Mutating a nanobody against CWC22

The target is the MI domain of the pre-mRNA-splicing factor CWC22 homolog from Caenorhabditis elegans: AFRREVYLTMQSSLDYQEAAHKLLKMKIPDSMQNELCAMLVDCCAQQRTYERFYGMLIERFCRLRLEYQQYFEKLCQDTYSTIHRIDITKLRNLARLIAHLLSTDAIDWKILADMKM

The starting nanobody, numbered sequentially along its chain, is: EVQLVESGGGVVQPGRSLRLSCAASGFTISKYAMHWVRQAPGKGLEWIGNIFINGDTEYNPSLKSLVTISRDDSTNTLYLQMNSLRAEDTAIYYCARGLVILNTGGNYDLYADYWGKGTLVTVSS

All structures and binding effects here are computed by a model rather than measured.

Problem: Does I53L, in the binder's CDR2 loop, improve complementarity with the target?

Solution: No, predicted binding worsens sharply. Binder Ile53 makes a backbone hydrogen bond with target Arg63 and nestles among Arg63, Arg65, Leu66 and Gln69. With leucine, the model cannot place the binder reliably. The shifted branch point may fit poorly, but there are no new contacts to confirm that. The starting sequence remains the working design.

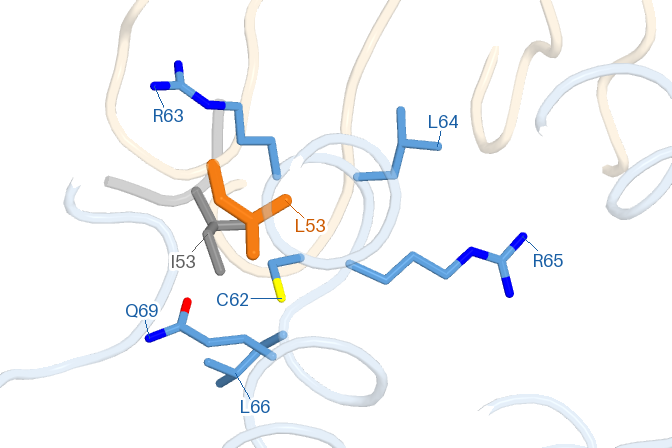
I53L near target Arg63, Arg65, Leu66 and Gln69, with the old side chain gray, the new one orange and target residues blue. The close-ups each come from a single predicted structure, whose polar contacts are dashed; the discussion ignores those that don't recur across predictions.

Problem: Up, down, or flat: where does binding go after D109H in CDR3?

Solution: Down, the model predicts. Binder Asp109 rests against target His21 and hydrogen bonds to it, whereas histidine only grazes it. The larger ring probably sits less comfortably against this helix, and the mutation is dropped.

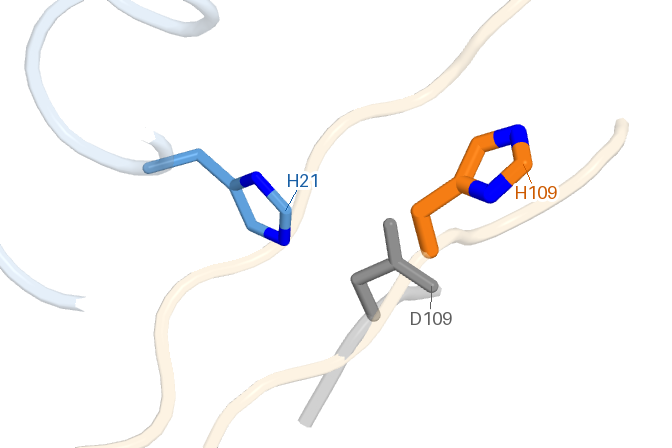
D109H beside target His21.

Problem: What would you expect if Y32V were applied to CDR1?

Solution: Expect roughly unchanged binding. Valine leans on target Arg65 as tyrosine does, suggesting that the aromatic ring is dispensable. Elsewhere, binder Ile53 loses touch with target Gln69, and binder Arg97 comes near the like charge of target Arg65. The working design keeps Tyr32.

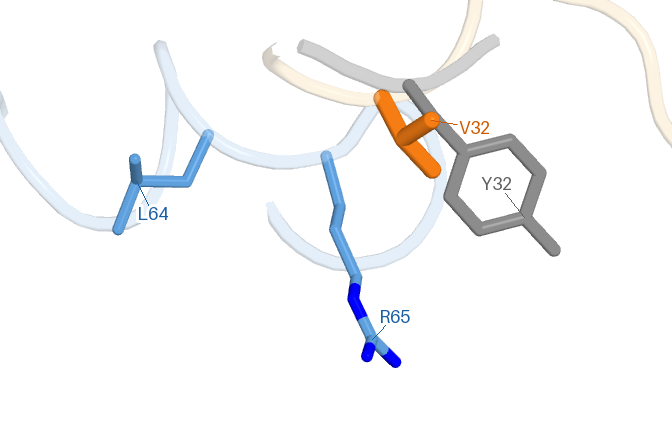
Y32V beside target Leu64 and Arg65.

Problem: Do L99R, I101K and Y111N, all in CDR3, improve the fit?

Solution: No, predicted binding is far worse. In the working design, Leu99 contacts target Leu24 and Leu64, Ile101 meets target Ala20 and His21, and Tyr111 lies against target Lys25. The candidate has no dependable bound structure and is discarded. Putting a charged arginine against two leucines is a plausible cause, though this combination cannot assign blame.

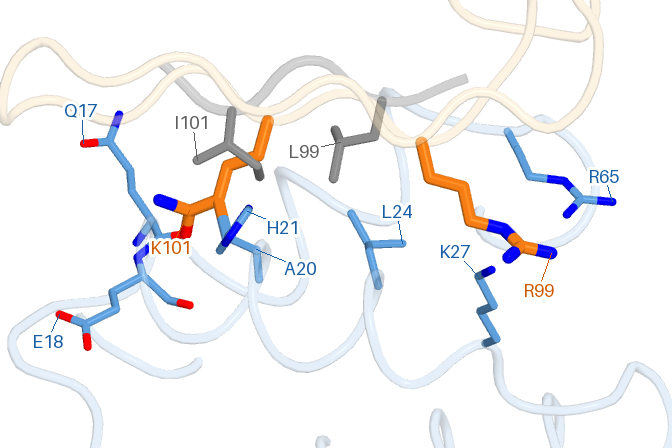
I101K and L99R with target residues including Ala20, His21 and Leu24.

Problem: Is binding up, down, or flat after I101K alone?

Solution: Up, by prediction, and this candidate becomes the working design. Isoleucine's packing against target Ala20 and His21 gives way to a lysine that just brushes Gln17 and His21, while binder Asp109 loses its hydrogen bond to target His21. These contacts do not explain the gain. The result does suggest that the previous collapse involves L99R or Y111N.

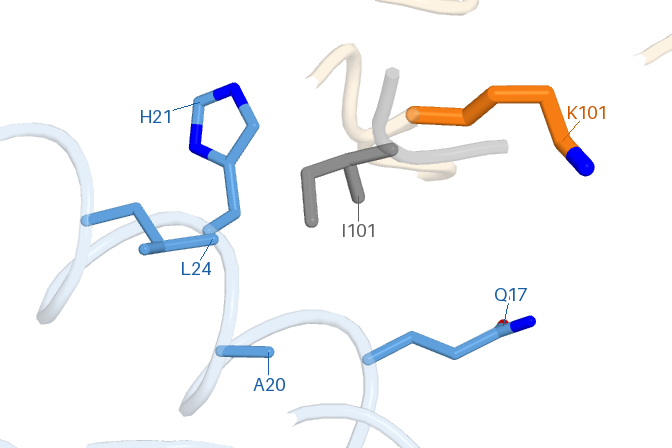
I101K near target Gln17, Ala20, His21 and Leu24.

Problem: What would you expect from adding G98N in CDR3?

Solution: Expect about the same binding. Binder Gly98 has no lasting contact with the target, and asparagine only skims target Leu64 and Arg65. Meanwhile, binder Leu102 loses its packing against target His21. The mutation is set aside.

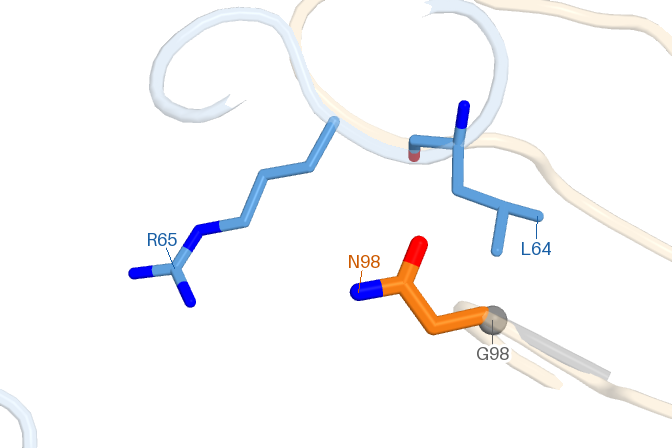
G98N near target Leu64 and Arg65.

Problem: Does combining A33S in CDR1 with G98N and Y108W in CDR3 improve complementarity?

Solution: No, predicted binding is essentially unchanged. Binder Ser33 keeps alanine's packing and backbone hydrogen bond with target Leu64. Binder Asn98 gains contact with target Arg65, while neither aromatic at position 108 engages the target steadily. A salt bridge between binder Asp109 and target Lys25 disappears, perhaps offsetting the new contact. The working design stays as it is.

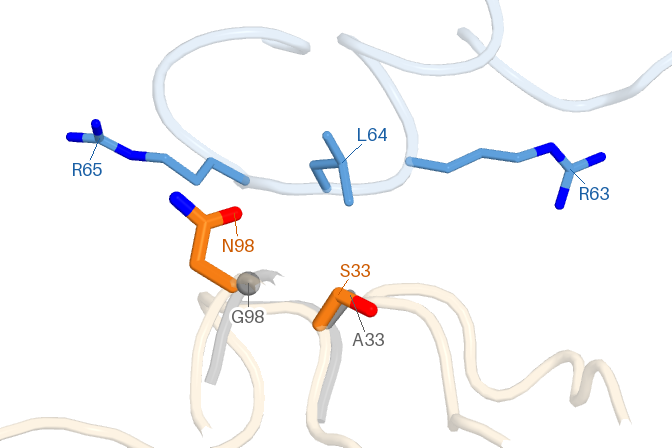
A33S and G98N near target Arg63, Leu64 and Arg65.

Problem: Up, down, or flat: binding after A33S by itself?

Solution: Flat, according to the model. Both residues sit against target Leu64 and bond to it backbone to backbone. That bond uses no side-chain atoms, which may be why one small residue can stand in for another. This candidate is not adopted.

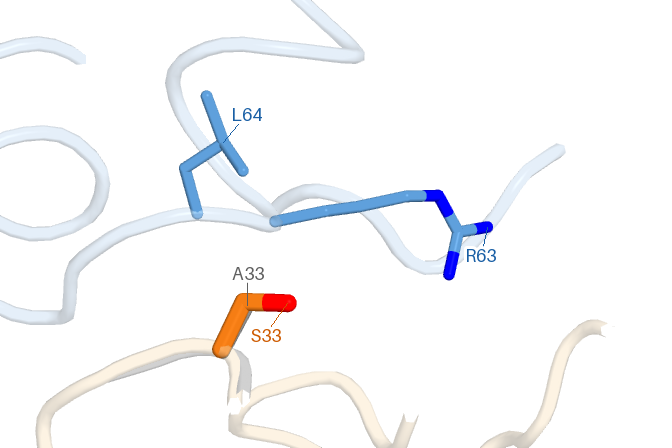
A33S beside target Arg63 and Leu64.

Problem: What would you expect if K31S in CDR1 were combined with I53P and D56I in CDR2?

Solution: Expect much weaker binding. Binder Lys31 and Ile53 normally make backbone hydrogen bonds with target Leu66 and Arg63 respectively, and binder Asp56 forms a salt bridge with that same arginine. The candidate yields no trustworthy complex and is rejected. Proline lacks a backbone amide hydrogen and isoleucine cannot pair charges, so either might contribute, but their effects are not separated.

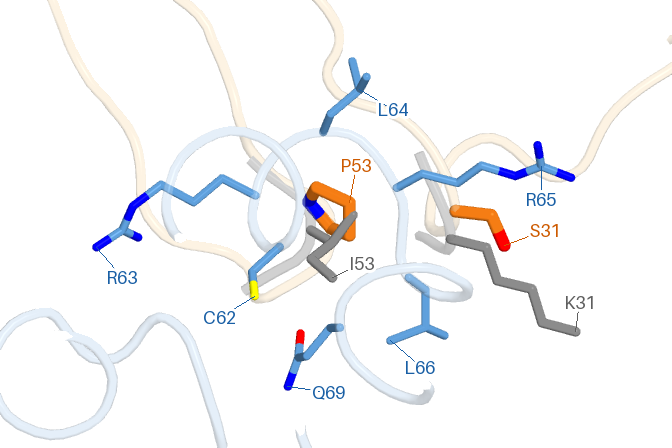
I53P and K31S along target Cys62 to Leu66, with Gln69.

Problem: Do Y32W in CDR1, plus N54Q and E58W in CDR2, improve the interface?

Solution: No, computed binding falls steeply. Beforehand, binder Tyr32 lies against target Arg65, binder Asn54 lightly touches target Arg63 and Asp105, and binder Glu58 forms a salt bridge with target Arg60. Afterward, the binder's placement is uncertain. The lost charge pair or the added bulk could be responsible, and none of these mutations is kept.

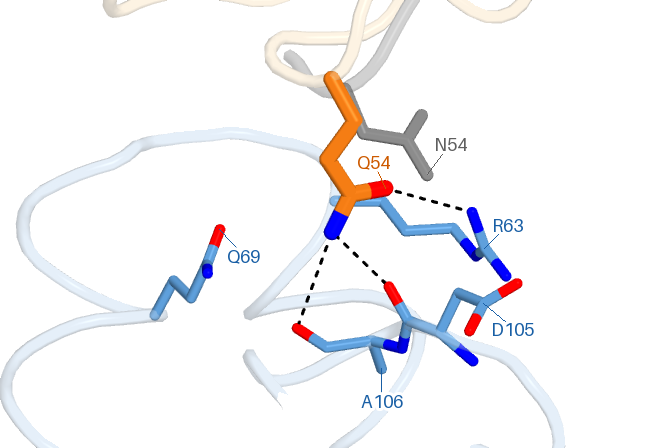
N54Q near target Arg63, Gln69, Asp105 and Ala106.

Problem: Does binding go up, down, or stay flat after A33S together with K101P and T104S in CDR3?

Solution: Up, in the prediction, and all three enter the working design. Binder Ser33 preserves the contacts with target Leu64, Pro101 gives up lysine's faint contacts, and position 104 still has no steady partner.

The new contacts appear at binder Val100, which packs against target Ala20 and Arg60 and hydrogen bonds through its backbone to target His21. Proline restricts the backbone and may help position its neighbor, but neither K101P nor T104S is tested alone.

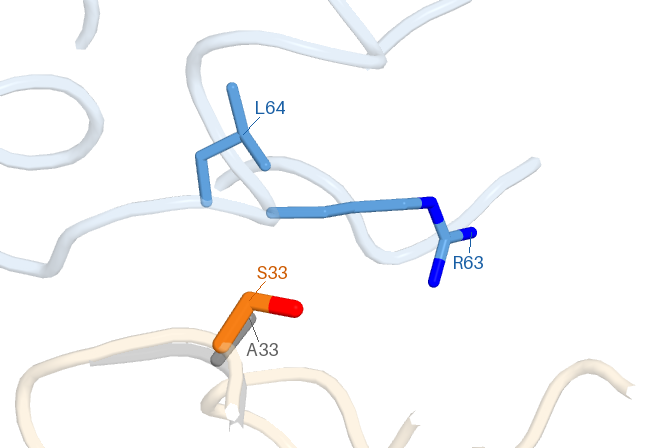
A33S with target Arg63 and Leu64.

Problem: What would you expect if G98N were applied to this working design?

Solution: Expect slightly stronger binding, probably. Binder Gly98 now just reaches target Leu24, and asparagine turns that into real packing. The same mutation met target Leu64 and Arg65 earlier without predicted benefit, so its value seems to depend on the surrounding loop. Asn98 is carried forward.

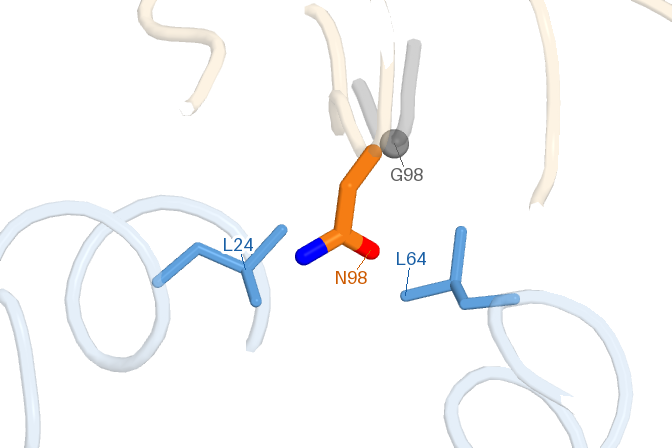
G98N near target Leu24 and Leu64.

Problem: Does L102H in CDR3 improve complementarity?

Solution: No, modelled binding hardly moves. Histidine covers target Glu18 and His21 as leucine does, suggesting that this polar patch accepts either. Binder Val100 loses its backbone hydrogen bond to target His21 at little apparent cost. The working design retains Leu102.

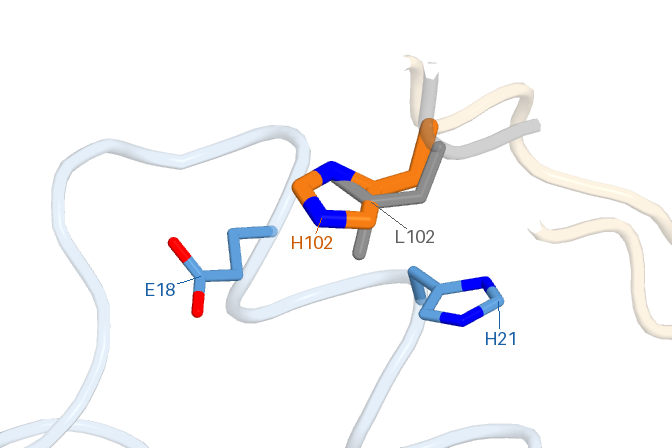
L102H beside target Glu18 and His21.

Problem: Up, down, or flat: binding after I53G?

Solution: Flat, the model predicts. Glycine gives up isoleucine's backbone hydrogen bond and broad packing, leaving only a glancing contact with target Arg63. Binder Phe52 and Val100 also lose contact with target Arg60 and Leu24 respectively, and binder Asp109 loses its hydrogen bond to target His21.

The contacts do not explain this tolerance. Perhaps an empty space is easier to accommodate than an ill-fitting leucine, or the altered CDR3 now compensates. Ile53 stays.

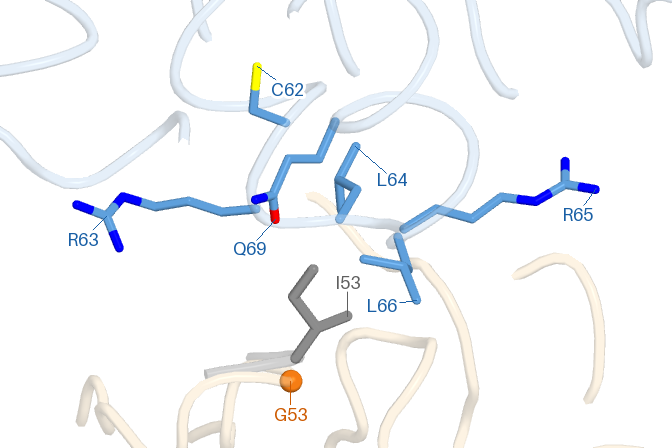
I53G near target Arg63, Arg65, Leu66 and Gln69.

Problem: What would you expect if the binder carried D109N?

Solution: Expect little change in binding. Asparagine still rests against target His21, although aspartate's hydrogen bond to it and salt bridge with target Lys25 are gone. Taken with D109H, this hints that size and packing matter more here than charge, though the two are tested in different backgrounds. Asp109 is retained.

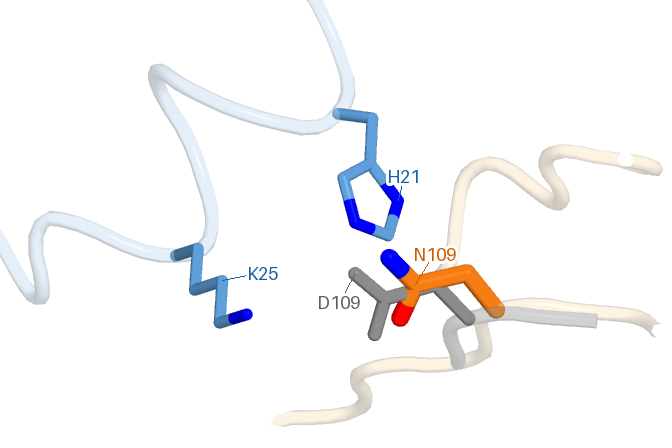
D109N beside target His21 and Lys25.

The best design overall carries A33S, G98N, I101P and T104S, and is predicted to bind far better than the start: EVQLVESGGGVVQPGRSLRLSCAASGFTISKYSMHWVRQAPGKGLEWIGNIFINGDTEYNPSLKSLVTISRDDSTNTLYLQMNSLRAEDTAIYYCARNLVPLNSGGNYDLYADYWGKGTLVTVSS

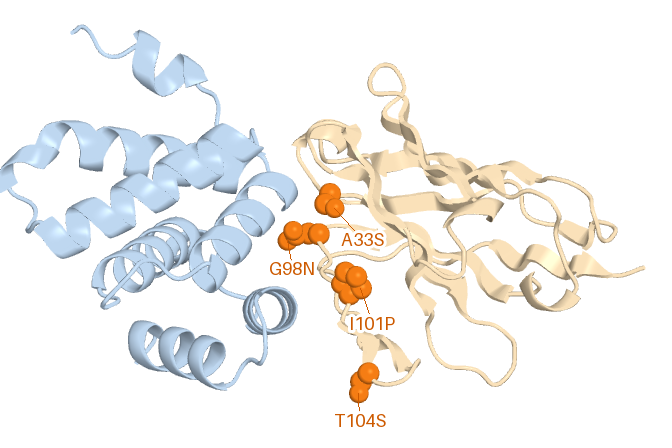
The final complex, with the target pale blue, the binder pale orange and side chains that differ from the start as orange spheres.

The predictions favor a binder that holds two patches of this target. Along target Arg60 to Gln69, binder positions 31, 33 and 53 supply backbone hydrogen bonds. Binder Phe52 lies against target Arg60 and Arg63, whose charges are matched by the acidic Glu58 and Asp56. Small alanine or serine suits position 33, and tyrosine or valine suits 32. Position 53 takes isoleucine and, with the altered CDR3, tolerates glycine.

Along target Gln17 to Lys27, the predictions favor packing from CDR3: hydrophobic Val100 at the center, asparagine at 98, leucine or histidine at 102, a compact aspartate or asparagine at 109, and aromatic Tyr111. Binder position 101 needs no direct contact and accommodates proline.

They disfavor leucine at binder position 53 and histidine at 109. Combinations that replace Asp56 or Glu58 with hydrophobic residues, or Leu99 and Tyr111 with charged or polar ones, also fare poorly, although no single mutation in them can be blamed.